A nanobody against a Petrotogaceae anti-sigma factor antagonist

The surface our nanobody covers is a largely hydrophobic patch of helices, bordered by loops and charged side chains. It belongs to an anti-sigma factor antagonist from Petrotogaceae. Every structure and binding effect here is computed, and none is measured.

The target is: MDFTVDFSEKDSYYLIKVEGEIDAYHSATFKQKVKEKFAEPKFTKFVIDMSAVSYIDSAGLGAVVSLLKEARNLNKELVLAGLQSQVRKIFEMTKLDKIVKIVDTVEEA

The starting nanobody is: QLQLVESGGGLVQAGGSMRLSCAASRNIENYLMGWHRQAPGKQRELVAKIILNLTSYADSVKGRFTISRDNTKNTVYLQMNSLKVEDTAVYYCAAEDIGGFEEYWGQGTQVTVSS

Structure prediction before any mutation:
Amino acid sequence: MDFTVDFSEKDSYYLIKVEGEIDAYHSATFKQKVKEKFAEPKFTKFVIDMSAVSYIDSAGLGAVVSLLKEARNLNKELVLAGLQSQVRKIFEMTKLDKIVKIVDTVEEA
Amino acid sequence: QLQLVESGGGLVQAGGSMRLSCAASRNIENYLMGWHRQAPGKQRELVAKIILNLTSYADSVKGRFTISRDNTKNTVYLQMNSLKVEDTAVYYCAAEDIGGFEEYWGQGTQVTVSS
Repeated sequence: MDFTVDFSEKDSYYLIKVEGEIDAYHSATFKQKVKEKFAEPKFTKFVIDMSAVSYIDSAGLGAVVSLLKEARNLNKELVLAGLQSQVRKIFEMTKLDKIVKIVDTVEEA
Repeated sequence: QLQLVESGGGLVQAGGSMRLSCAASRNIENYLMGWHRQAPGKQRELVAKIILNLTSYADSVKGRFTISRDNTKNTVYLQMNSLKVEDTAVYYCAAEDIGGFEEYWGQGTQVTVSS
């Protein structure tokens, strides 16, 4: 299963496209690559497009929590977009949906 | 303040089994609970995590280790089967309060696997 993290600039925010599974194998890489982009100075808003993320486990959820903490410490905004239904359900069951902004599409971020 | 106390470590023969316990000072149902380990001269690494009924395991322990919880006892367990010398490490219990972004650690318990 290919796992990718791609970074791009948009008009008013940074976009981070993630593809594959955010699990114990990939969660450290995912966390590291996103944290590196928090140093980018142009915008404070970071949108993670998760529309191609098919699976997340508790290690992946831990990575998201760590990123939220880092973003808040740096006065950055983190928004998750395009969660597939099975992934969205995990966020709801763990109540992460109450502490991270989730939108249906990147355009809504 | 959440306190975590690990127990159950010790010396075990390769191929053997051992169960670690992590007792929490309060309800842990909404915490992301985990076990990490640090072998001599190595960086601390994730072993297993659990929240509700969702789990995750490091590849090196998958199929051999099982994380579980008993909410009535505020306790998380790590069942370690088919132990290898490479599993020798200090094992730490950790908790992440998702809503508060706080992180708590136990003191660690030594696991030594002899050949």

Numbering runs sequentially along each chain, without an antibody scheme. The binder's CDR2 loop lies against target D57, S58, A59 and L61 and reaches M93 and T94. Its CDR3 covers target V65, L68, K69, R72, L96 and I99. Each design changes the binder, building on and competing with the best so far, the incumbent.

We begin with L54R, at a CDR2 leucine resting on target D57, S58 and L61. It comes out far behind in the prediction. No reliable pose emerges, perhaps because a long, charged side chain fits poorly against L61.

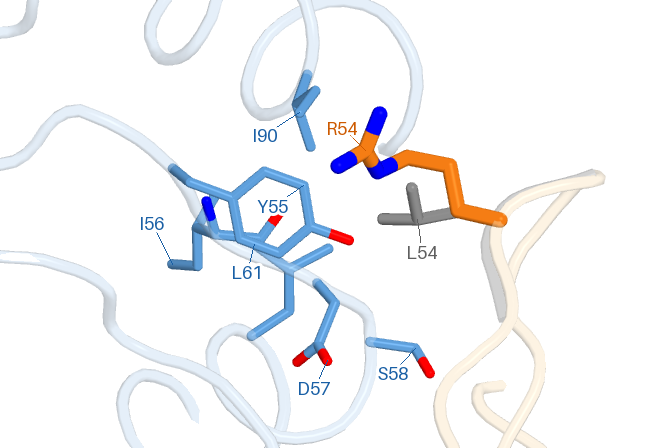
L54R is laid onto the earlier pose near target D57, S58 and L61, with the old side chain gray, the new one orange and target residues blue. Here and below, any dashes link polar atoms that lie close in one sampled model; a bond that most other predictions lack is treated as absent in the text.

G100E replaces a CDR3 glycine that has no lasting contact with the target. The design comes out ahead in the prediction and becomes the incumbent. The glutamate finds no regular partner either, so contacts do not explain the gain.

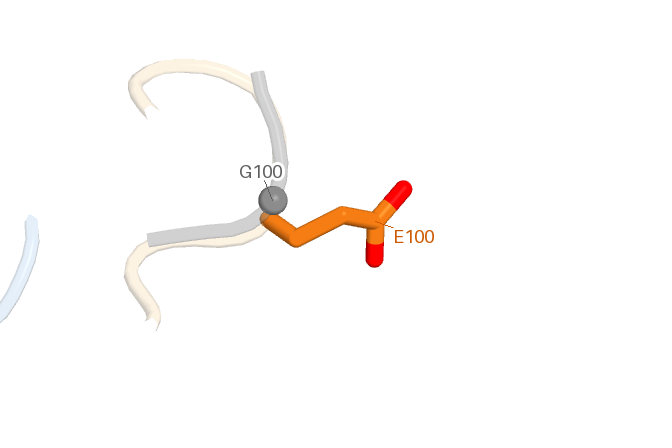
G100E is shown with no target residue close enough to draw.

I50W/G99M changes a CDR2 isoleucine grazing target S58 and a CDR3 glycine grazing target I99. The prediction puts it behind. The methionine settles against I99 and the tryptophan still only brushes S58, while binder L54 loses target D57, S58 and L61. Added bulk may displace CDR2, though neither change is tested alone.

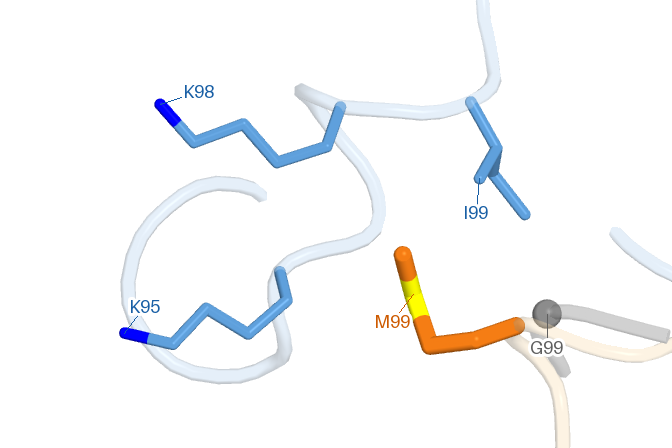
G99M appears with target K95, K98 and I99.

L32E alters a CDR1 leucine in faint contact with target S58 and G62. This design falls far behind in the prediction, with no dependable placement. A likely reason is that the interface cuts the new charge off from water.

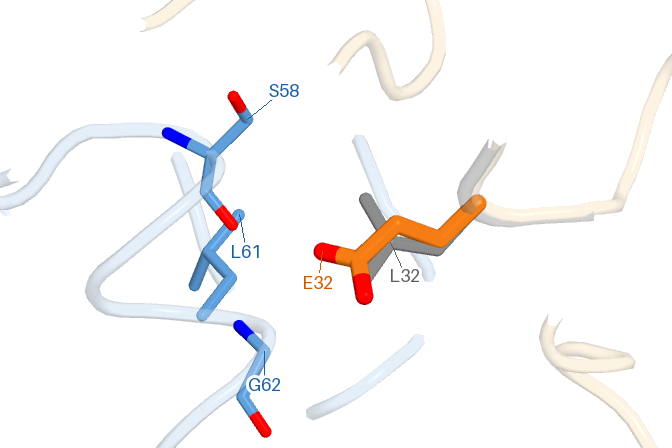
L32E is overlaid on the earlier pose beside target S58, L61 and G62.

L32E/G99R combines that change with arginine at the glycine skimming target I99. The pair also comes out far behind, without a convincing predicted pose. L32E alone does as much, so we learn little about the arginine.

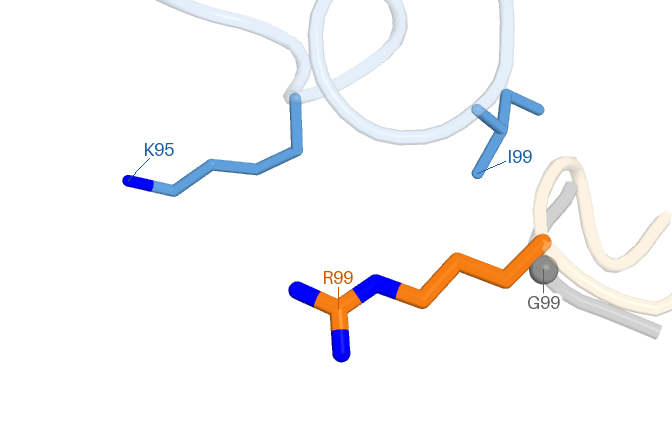
G99R is laid onto the earlier pose near target K95 and I99.

S56R takes us to a CDR2 serine that nestles against target D57 and A59 and hydrogen-bonds to S58 and the backbone of A59. In the prediction it ends far behind. The pose becomes uncertain, and arginine is probably too long to reproduce those close bonds.

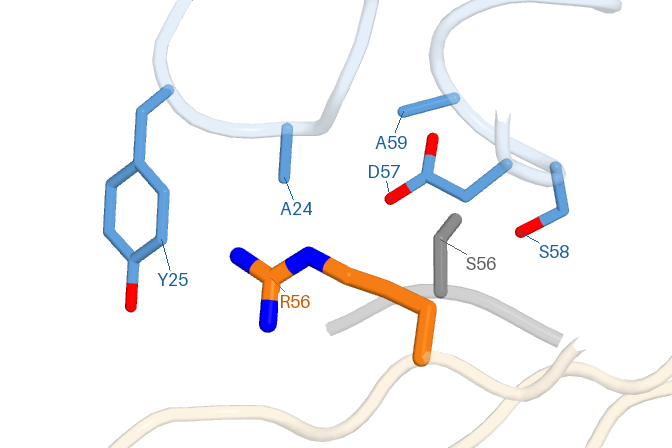
S56R is shown with target D57, S58 and A59.

L32I returns to the leucine just touching target S58 and G62. The prediction has it about level, so the incumbent stays. Isoleucine leans on target L61, suggesting that another hydrophobic shape fits here without adding much.

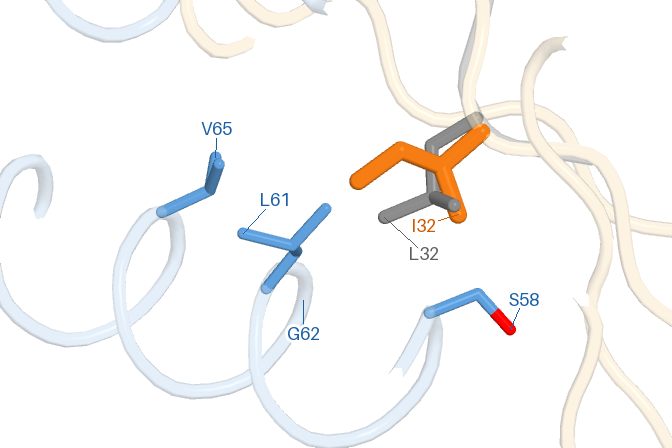
L32I appears among target S58, L61, G62 and V65.

K49S/S56T changes a CDR2 lysine that meets target S58 through packing and a backbone hydrogen bond, along with the serine bonded to S58 and A59. The design comes out far behind in the prediction and has no trustworthy pose. Threonine's extra methyl could crowd the site, but this pair cannot separate the two effects.

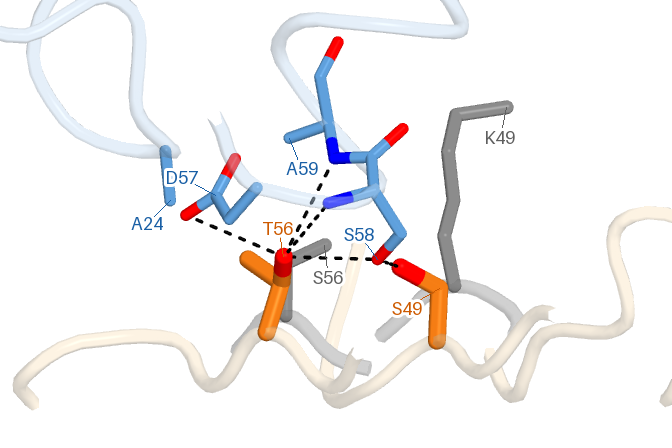
K49S/S56T is shown with target A24, D57, S58 and A59.

E103D shortens a CDR3 glutamate that hardly reaches target K69. The predicted result is roughly a tie, and we keep glutamate. Aspartate does form a salt bridge with K69, but the cost of shedding water may cancel the attraction.

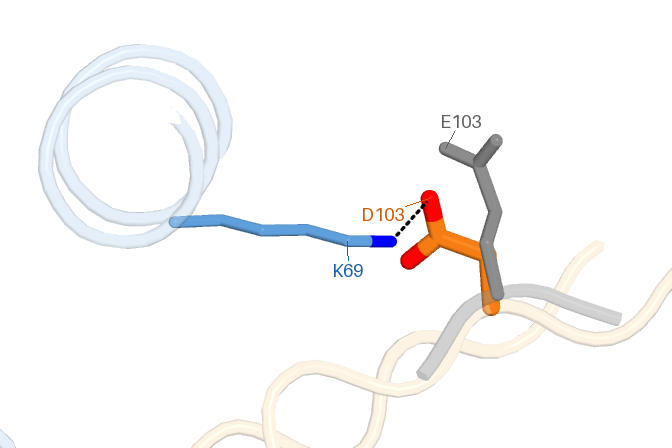
E103D appears beside target K69.

F101M replaces a CDR3 phenylalanine lying against target V65, L68, K69, R72 and I99, with a backbone hydrogen bond to K69. It comes out behind in the prediction. No firm pose remains, and flexible methionine may be a poor substitute for the broad, flat ring.

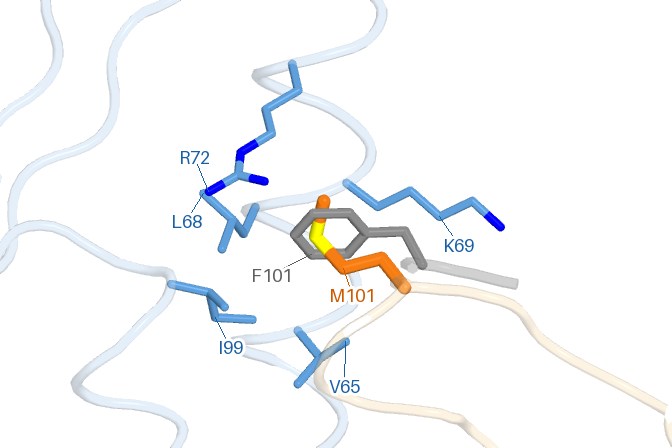
F101M is shown with target V65, L68, K69, R72 and I99.

F101Y/E103R adds a hydroxyl to that same ring and reverses the charge brushing target K69. The prediction leaves it far behind, with its placement unresolved. The hydroxyl may be hard to bury, or arginine may repel K69, and either could account for the loss.

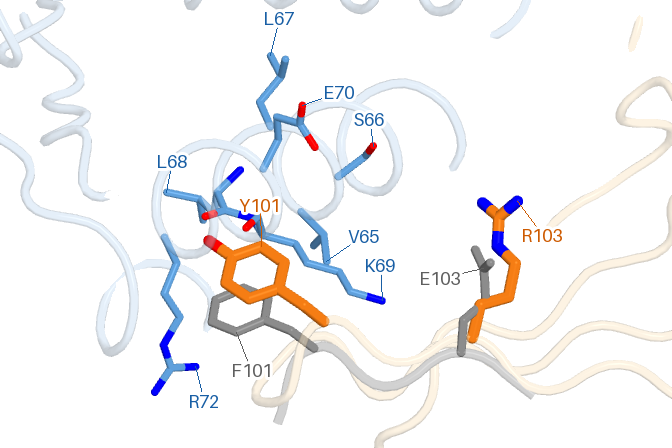
F101Y/E103R is overlaid on the earlier pose near target V65, L68, K69 and R72.

L52Y/N53R changes CDR2 neighbours, a leucine on target M93 and T94 and an asparagine with no consistent partner. Together they come out ahead in the prediction, and both join G100E in the incumbent. Tyrosine keeps the leucine's contacts, and arginine now lies against M93. Fuller coverage of that methionine may help, though neither change can take the credit alone.

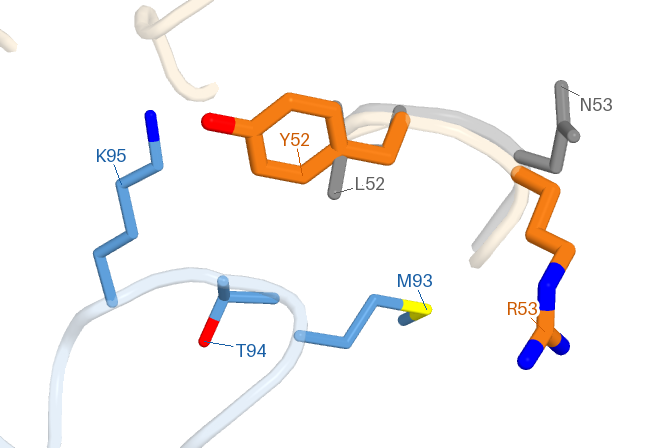
L52Y/N53R appears with target M93, T94 and K95.

L54H revisits the leucine on target D57, S58 and L61, which now also touches I90. Histidine lands far behind in the prediction, without a reliable pose. Taken with L54R, this suggests that the site prefers a nonpolar side chain of leucine's shape.

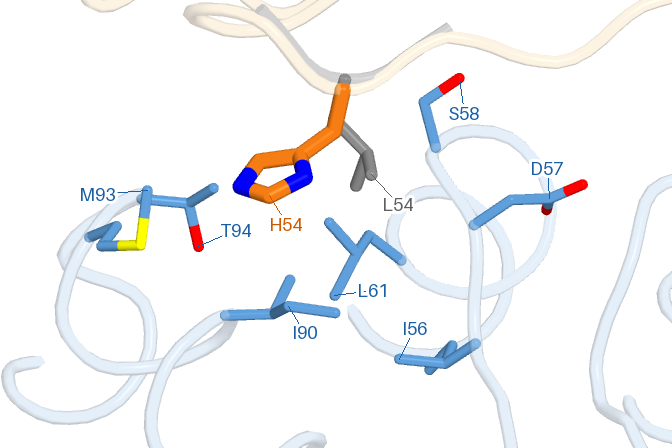
L54H is shown among target D57, S58, L61 and I90.

I51L moves the branch point of a CDR2 side chain resting on target T94. It runs about even in the prediction and is not kept. Leucine still meets T94 and binder I98 gains target L96, but binder Y52 and R53 lose target M93, and binder L54 loses target I90. These shifts may offset one another.

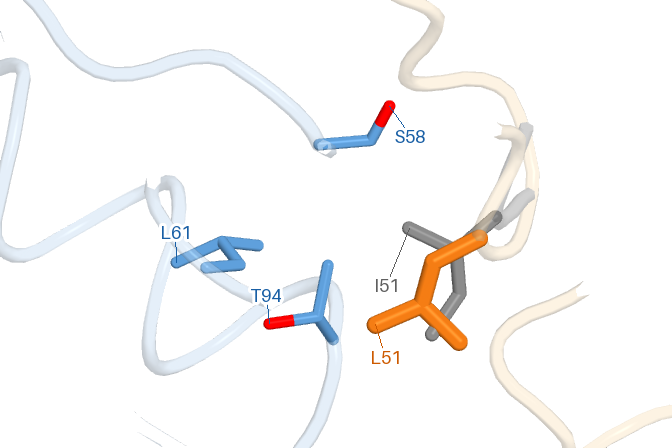
I51L appears with target S58, L61 and T94.

G99Q replaces the CDR3 glycine at the edge of target I99. The prediction places it ahead, making it the incumbent. Glutamine only skims target K95 and I99, and binder I98 loses its contact with I99. The contacts offer no clear explanation, though replacing glycine might steady the loop.

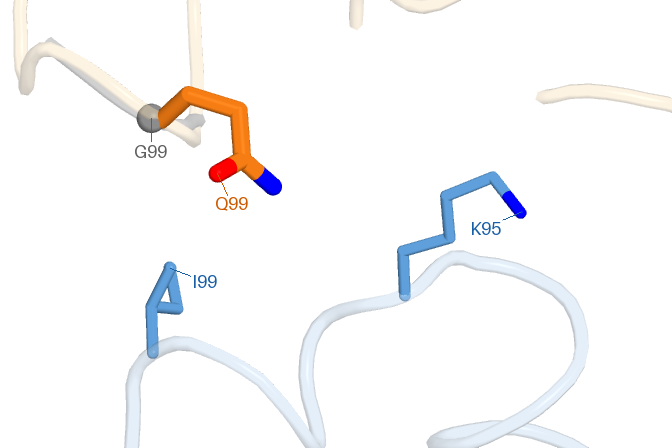
G99Q is shown beside target K95 and I99.

S56R/Y57F changes the serine bonded to target S58 and A59, plus a CDR2 tyrosine grazing target A24. It comes out far behind in the prediction, with no settled pose. S56R alone has a similar effect, so the arginine is the likelier cause.

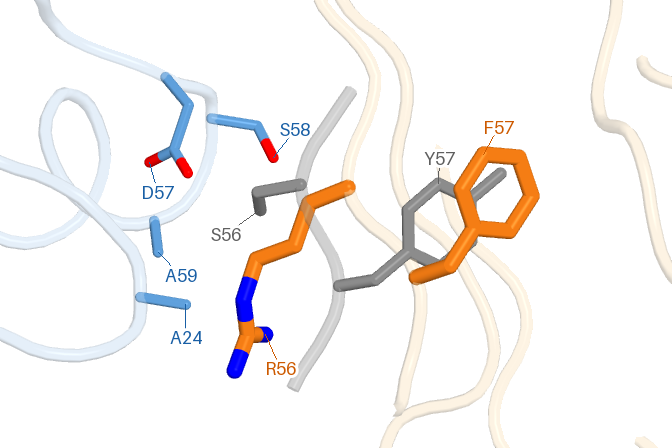
S56R/Y57F appears with target A24, D57, S58 and A59.

K49S, by itself, shortens the lysine against target S58. It finishes about level in the prediction, and lysine stays. The new serine keeps the backbone hydrogen bond and adds another to S58. Binder S56 trades hydrogen bonds to target S58 and the A59 backbone for a bond to D57 and packing against S58. This tolerance suggests that the K49S/S56T loss comes from threonine or from the combination.

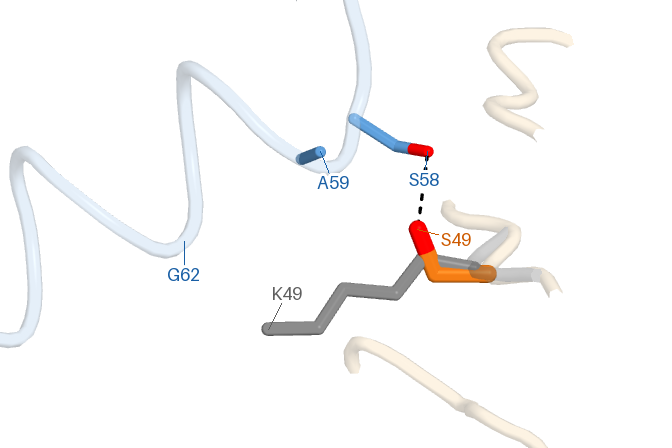
K49S is shown with target S58, A59 and G62.

The best design of the series carries L52Y/N53R/G99Q/G100E. It comes out far ahead of the start in the prediction, with a confidently modelled interface.

Its sequence is: QLQLVESGGGLVQAGGSMRLSCAASRNIENYLMGWHRQAPGKQRELVAKIIYRLTSYADSVKGRFTISRDNTKNTVYLQMNSLKVEDTAVYYCAAEDIQEFEEYWGQGTQVTVSS

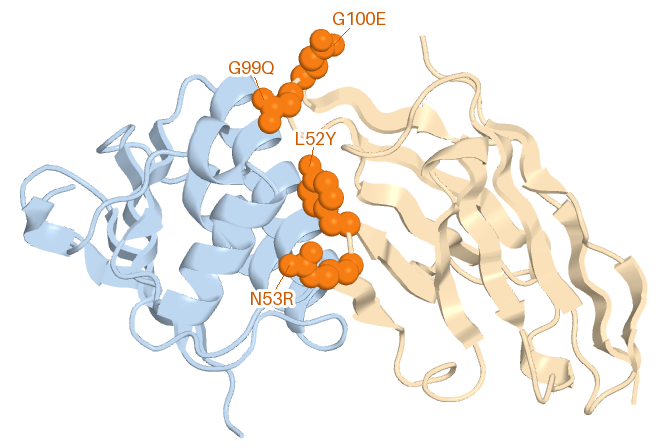
The final complex shows the target in pale blue and the binder in pale orange, with side chains that differ from the start as orange spheres.

So what does this target want? The predictions favor a binder with leucine at 54 against target L61 and I90, a small hydrogen-bonding serine at 56 beside target S58 and A59, and phenylalanine at 101 on the helical surface around target V65 and L68. Around that core, they favor binder Y52 and R53 together over target M93, and polar Q99 and E100 in CDR3, despite their scant contact. Binder positions 32 and 51 accept leucine or isoleucine, 49 accepts lysine or serine, and 103 accepts either acid.

The predictions argue against glutamate at 32, arginine or histidine at 54, arginine at 56 and methionine at 101. I50W/G99M, K49S/S56T and F101Y/E103R are disfavored as pairs. An extra contact, even a salt bridge, does not by itself improve predicted binding.